Student: Which surface of the target, a sulfhydryl oxidase from Pancrustacea, does this nanobody cover?

The target sequence is: MPSHGIDEEEKPCRACTDFKTWAKKQNRVTSPSPSKQDIPKRTDCPLDKDELGRSSWGFLHSMASYFPEKPTHSQSSDMARFFNIFAQFYPCEPCALDFQEDIKKNPPKTSSRDELAKWLCERHNTVNVKLGKPKFDCSKVHERWRDGWLDGSCD

The starting binder is: QVQLQESGGGLVQPGGSLRLSCAASGSISYIIDMGWYRQAPGKQREQVATINRAGITDYADSVKGRFTISRDNAKNTVYLQMNSLKPEDTAVYYCNAFAILESFPTEDSWGQGTQVTVSS

Here is the predicted structure of the unmutated complex.
Amino acid sequence: MPSHGIDEEEKPCRACTDFKTWAKKQNRVTSPSPSKQDIPKRTDCPLDKDELGRSSWGFLHSMASYFPEKPTHSQSSDMARFFNIFAQFYPCEPCALDFQEDIKKNPPKTSSRDELAKWLCERHNTVNVKLGKPKFDCSKVHERWRDGWLDGSCD
Amino acid sequence: QVQLQESGGGLVQPGGSLRLSCAASGSISYIIDMGWYRQAPGKQREQVATINRAGITDYADSVKGRFTISRDNAKNTVYLQMNSLKPEDTAVYYCNAFAILESFPTEDSWGQGTQVTVSS
């Protein structure tokens, strides 16, 4: 089985690199070939940094919005453990280290669904601010990730 | 590494009370779970009470209504208030903590235990 090699320090990391930067690196080292043909773009390629982040946030927010409102002790503890393990294994190392540091300062709030969803929204907004994006209104997390917008536009 | 120090055990008459404390120290970022387990001679260790960082508790049926677990997250300390003690509560009580270390891996740690004896 292939492993994500720790001992391959010079290989480009697709999950750490946005597509535009990745494409520049490929164009630098690739020369045109007379026999090269146009290859249709596939829809099943490895995720780049932005695609992975979007998919990961989508999963995490959905999970938080469906968490029990009155979790058992085990459900609450396991959710906190999950976020710490997730941060260890996230495949973009700089992203993972940033998230690890952020959740050390802001441990997961797993007392209820609403607290967890709000906590995750605040973590996401920390990233949004770093990227120059507007903050998301965290009072709307359940509309965004579980129920759909109240105006019916998701229906 | 996490070190756990229990205190508060001792000898008490039936119907009496004791308060156990357990302080965690070491290179800890934060603690997810803390709790108390007990082991009487010749018996298996059993859960008594646990509390997580969110304040949610879980009690063994045999102690519900008599024991109260609480925790001080700032001091990494857990307490067990034991009321209406019975001879069958006699055991060594062990503190347990499941922690996130400053280096970020988890650690499941146990104290050395404190004796509680309930007898006339």

Tutor: It covers a mostly helical surface, from target His73 to Gln88 and from Gln100 to Lys104, plus loop residues such as Pro107 and Ser111. Numbering is sequential along each chain, not an antibody scheme. All structures and binding effects here are computed predictions rather than measurements.

Student: Binder Leu101, in CDR3, only grazes target Lys104. Does Leu101Tyr strengthen binding?

Tutor: No, predicted binding gets weaker. The design has no reliable pose, so contacts cannot explain the loss.

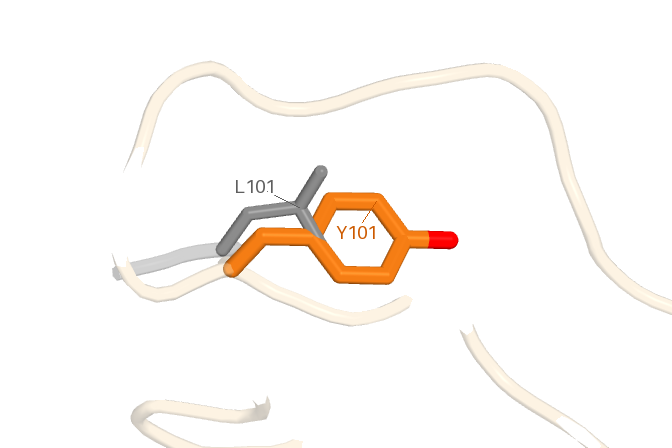
Leu101Tyr, with the old side chain gray and the new one orange; target residues, blue in other close-ups, are too distant to draw. Here and below, any dashes link polar atoms that lie close in one sampled model; the discussion ignores those that don't recur across predictions.

Student: Binder Asp58, in CDR2, rests against target His73. Is the Asp58Asn design a better binder than the parent sequence, our best so far?

Tutor: No, it's predicted to be a far poorer binder, and its placement is uncertain. Asparagine is similar in size but neutral, so the negative charge may matter here.

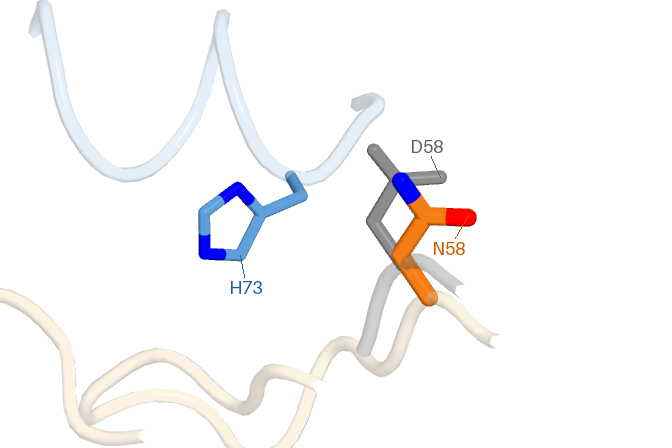
Asp58Asn beside target His73.

Student: Binder Asp33, in CDR1, hydrogen-bonds to target His73 and Ser77 and forms a salt bridge with Arg81. Does Asp33Gln impair binding?

Tutor: Yes, modelled binding is severely impaired, with no dependable pose. Longer and uncharged, glutamine probably cannot reproduce that polar network.

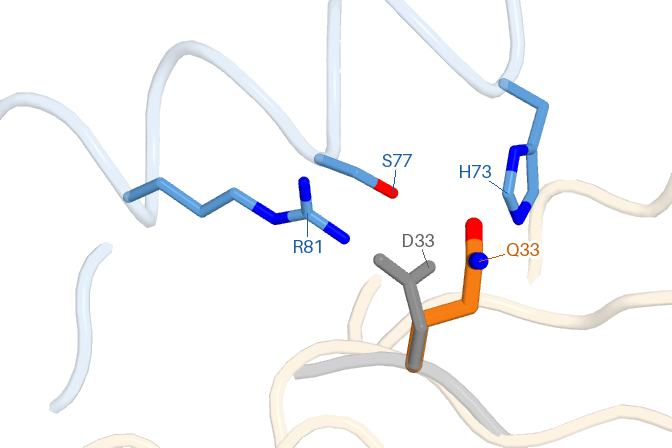
Asp33Gln laid onto the parent pose, with target His73, Ser77 and Arg81.

Student: Binder Ile100, in CDR3, lies against target Asn84. Does the Ile100Asp design bind less well than the parent sequence?

Tutor: Yes, far less well in the prediction, and no clear binding arrangement emerges. A charged group may be a poor substitute for isoleucine's nonpolar packing.

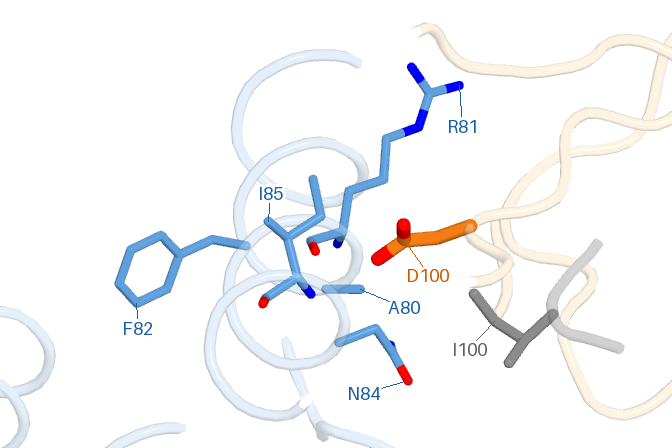
Ile100Asp overlaid on the parent pose, near target Ala80, Arg81 and Asn84.

Student: Back at binder Asp33, with its bonds to target His73, Ser77 and Arg81, does Asp33Gly strengthen binding?

Tutor: No, computed binding gets much weaker, and the binder cannot be placed reliably. Glycine removes the side chain altogether. With glutamine also failing, the short carboxylate itself seems important.

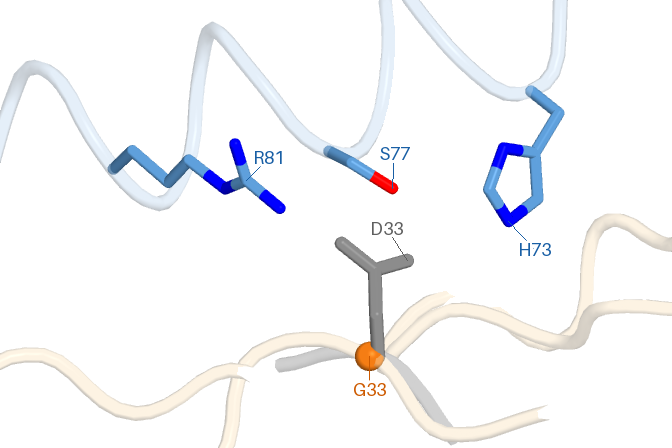
Asp33Gly laid onto the parent pose, with target His73, Ser77 and Arg81.

Student: Ile100Arg puts a positive charge where the binder's isoleucine meets target Asn84. Is this design a better binder?

Tutor: No, it's expected to be far poorer, again without a trustworthy pose. Both charges fail, which suggests that this spot prefers a nonpolar side chain.

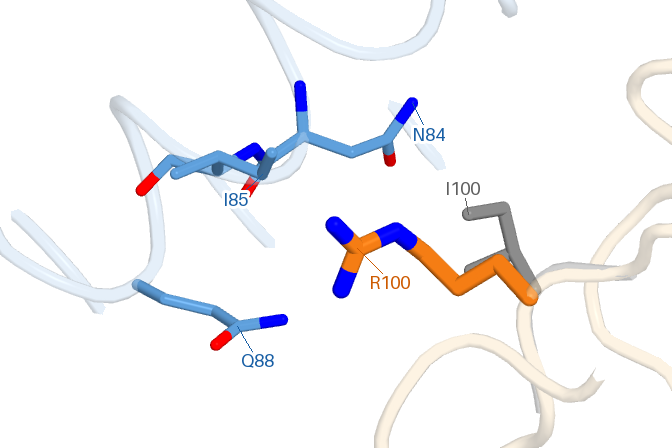
Ile100Arg overlaid on the parent pose, near target Asn84, Ile85 and Gln88.

Student: Binder Arg53, in CDR2, leans on target Pro107. Does Arg53Tyr impair binding?

Tutor: No, it improves predicted binding, and the edit enters the parent sequence. Tyr53 touches the same proline. Aromatic rings often stack well on proline, which may explain the gain.

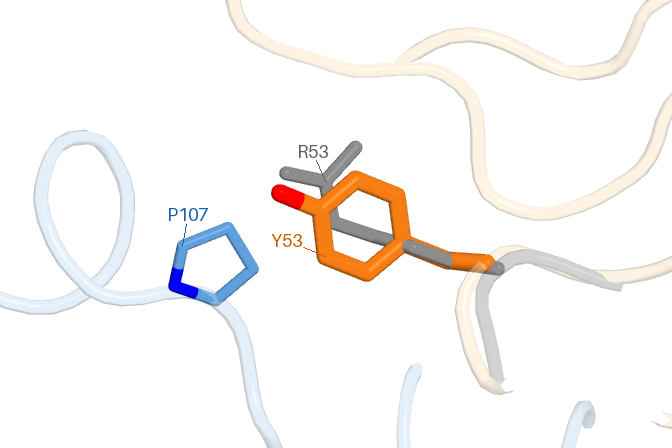
Arg53Tyr beside target Pro107.

Student: Binder Ile32, in CDR1, nestles against target Ser77, Ala80 and Arg81. Does the Ile32Glu design bind less well than the new parent sequence?

Tutor: Yes, it's predicted to bind far less well. Of those contacts, Glu32 keeps only Ala80. Despite the nearby arginine, this stretch of helix appears to need a nonpolar partner here.

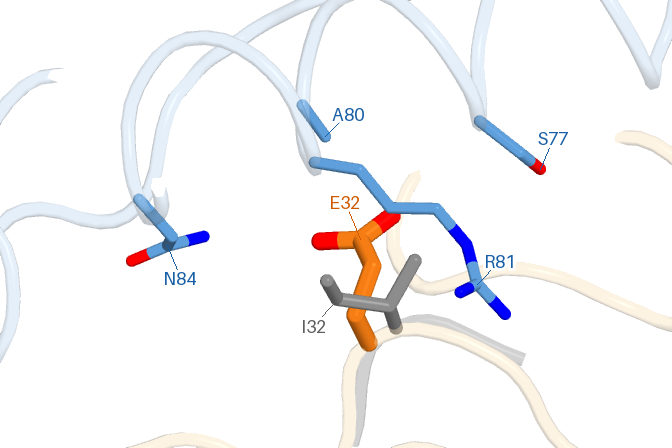
Ile32Glu with target Ser77, Ala80, Arg81 and Asn84.

Student: Binder Thr50, in CDR2, hydrogen-bonds to target His73. Does Thr50Leu strengthen binding?

Tutor: Yes, it strengthens modelled binding and is carried forward. Leu50 lies against the histidine, and binder Ile56 gains contact with target Ser111. Nonpolar packing on the ring may be worth more than the lost hydrogen bond.

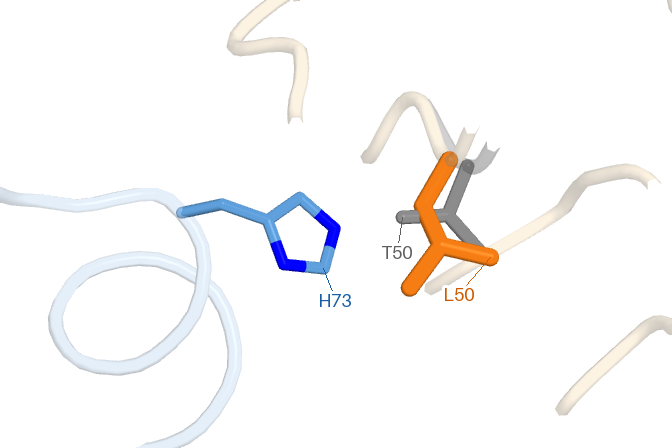
Thr50Leu beside target His73.

Student: Next door, binder Ile51 only brushes target His73. Is the Ile51Leu design a better binder than the parent sequence?

Tutor: Yes, it's predicted to be the better binder, so the edit stays. Leu51 still hardly reaches the histidine, and binder Ile56 loses its contact with target Ser111. The contacts don't explain this gain.

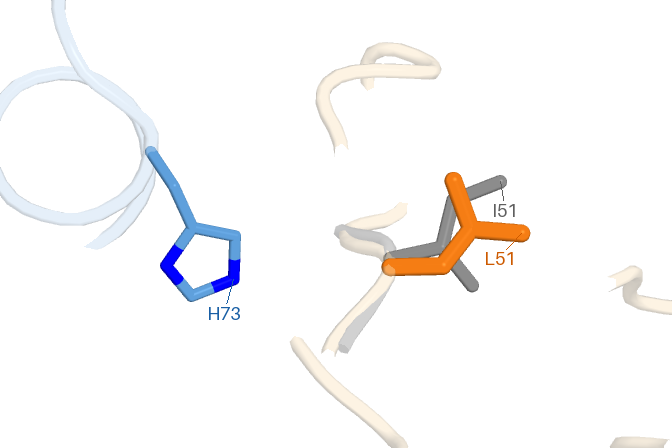
Ile51Leu near target His73.

Student: Binder Thr106, in CDR3, has no consistent contact with the target. Does Thr106Val impair binding?

Tutor: No, computed binding stays about the same, and the parent sequence stands. Val106 skims target Asn84 and Gln88, probably too lightly to matter. Binder Asp33 also regains its salt bridge to target Arg81, which comes and goes between designs.

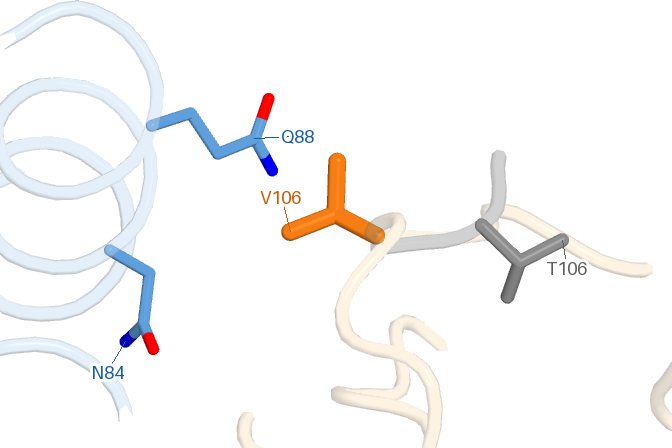
Thr106Val near target Asn84 and Gln88.

Student: Binder Asp108, in CDR3, forms a salt bridge with target Arg81 in the parent sequence. Does the Asp108Glu design bind less well?

Tutor: No, about as well in the prediction, and the edit is not kept. Glu108 makes no lasting target contact, so that bridge seems to contribute little.

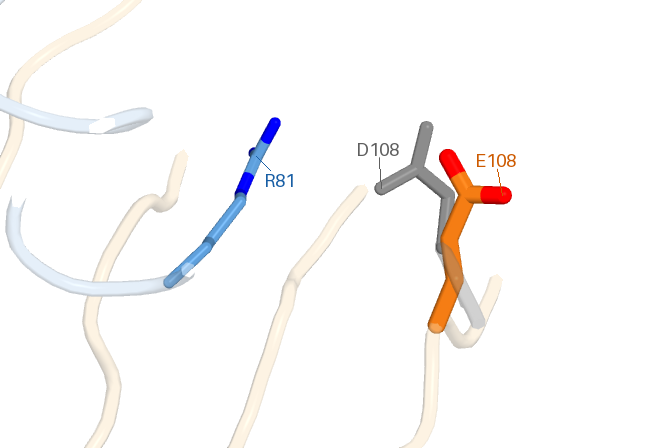
Asp108Glu near target Arg81.

Student: Binder Leu50 sits against target His73. Does Leu50Val strengthen binding?

Tutor: No, predicted binding stays about the same, so leucine remains. Val50 also touches the histidine, suggesting that a smaller aliphatic side chain is enough.

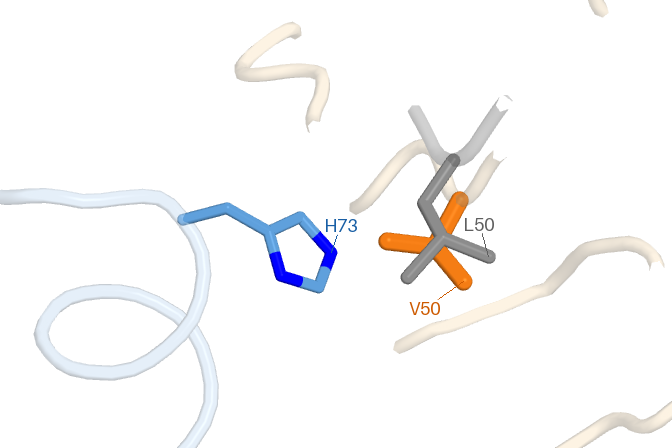
Leu50Val beside target His73.

Student: Binder Phe98, in CDR3, presses against target Arg81. Is the Phe98Asp design a better binder than the parent sequence?

Tutor: No, they're predicted to be on par, and phenylalanine stays. Asp98 forms a salt bridge with that arginine, which may offset the lost aromatic packing.

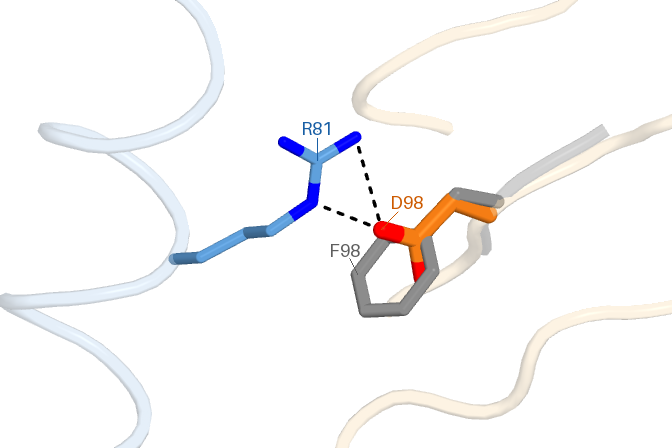
Phe98Asp beside target Arg81.

Student: Returning to binder Leu50 and its contact with target His73, does Leu50Trp impair binding?

Tutor: Yes, modelled binding is greatly impaired. Trp50 still touches the histidine, so the contacts alone don't show why. Since leucine and valine both suit this position, tryptophan is probably too bulky.

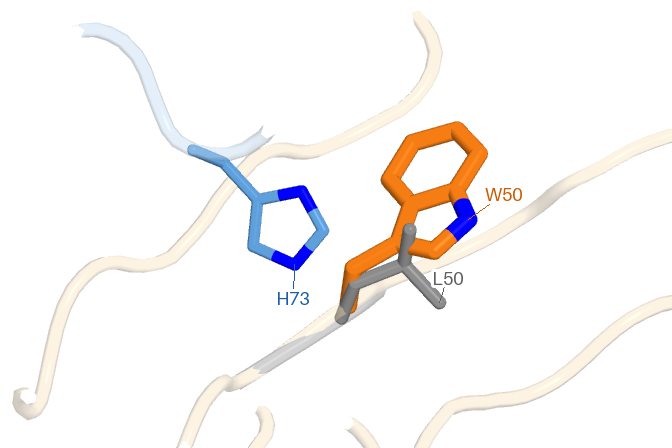
Leu50Trp beside target His73.

Student: Ile32Gln puts a neutral amide where the binder's isoleucine meets target Ser77, Ala80 and Arg81. Does this design bind less well?

Tutor: Yes, it's expected to bind less well. Of those contacts, Gln32 keeps only Ala80, as glutamate does. Elsewhere, binder Asp33 trades a hydrogen bond to target His73 for one to Ser77, and binder Tyr53 loses contact with target Ala80 and a hydrogen bond to the Pro108 backbone. Binder Ser29 and Ile100 gain contact with target Lys104. Lost packing likely hurts both replacements for Ile32, with glutamate's charge an added cost.

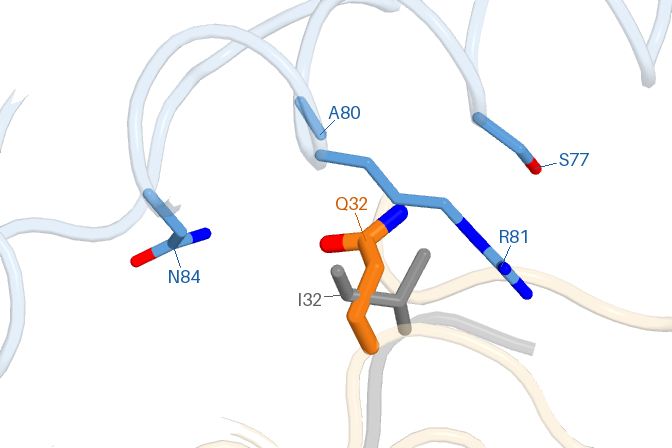
Ile32Gln with target Ser77, Ala80, Arg81 and Asn84.

Student: Binder Pro105, in CDR3, rests on target Gln88. Does Pro105Gly strengthen binding?

Tutor: Yes, it strengthens predicted binding and joins the parent sequence. Gly105 has no stable target contact itself, but binder Phe104 picks up target Ala87 and Ile103, and binder Ser29 reaches target Lys104. A more flexible backbone may let the neighbouring phenylalanine settle better.

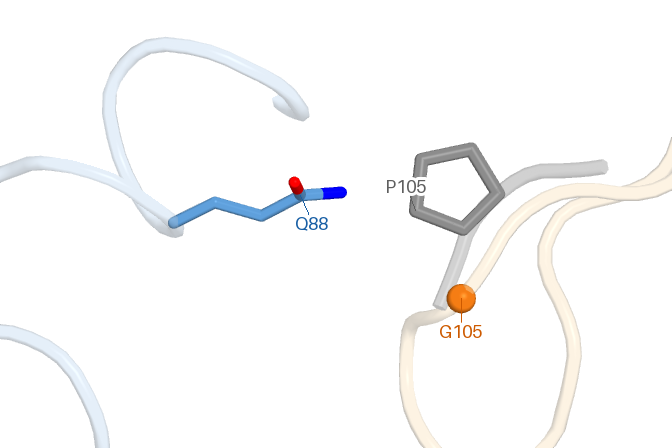
Pro105Gly near target Gln88.

Student: Which design is best overall?

Tutor: The one carrying Thr50Leu, Ile51Leu, Arg53Tyr and Pro105Gly. It is predicted to bind far better than the start, and its interface is modelled with confidence.

Its sequence is: QVQLQESGGGLVQPGGSLRLSCAASGSISYIIDMGWYRQAPGKQREQVALLNYAGITDYADSVKGRFTISRDNAKNTVYLQMNSLKPEDTAVYYCNAFAILESFGTEDSWGQGTQVTVSS

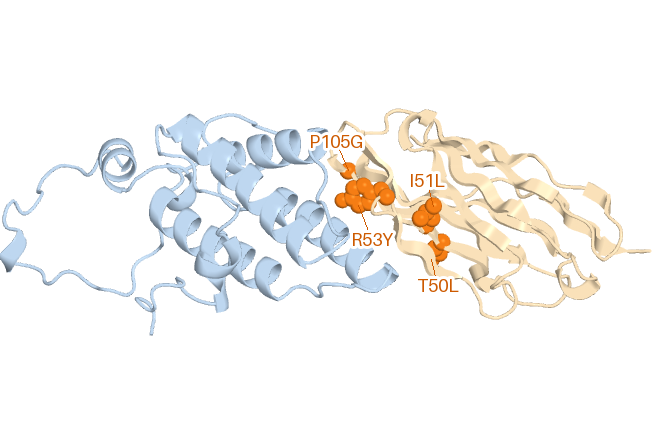
The whole final complex, with the target pale blue, the binder pale orange and side chains that differ from the start as orange spheres.

Student: What does this target want from a binder?

Tutor: Around target His73, the predictions favor aspartates at binder positions 33 and 58 and a modest aliphatic side chain at 50. Along target Ser77 to Asn84, they favor nonpolar packing from binder Ile32 and Ile100, while target Arg81 accepts either phenylalanine or aspartate at binder position 98. They also favor binder Tyr53 against target Pro107, and Leu51 and Gly105 in the binder, whose benefits seem indirect.

Binder Asn52 hydrogen-bonds to target Ser76 and Ser77, and binder Phe104 lies across target Asn84, Ala87, Gln88, Gln100, Ile103 and Lys104. Both look central, although no edit tests them.

On the binder, the predictions argue against removing the charge at 33 or 58, making 32 polar, putting a charge at 100, and placing tryptophan at 50 or tyrosine at 101.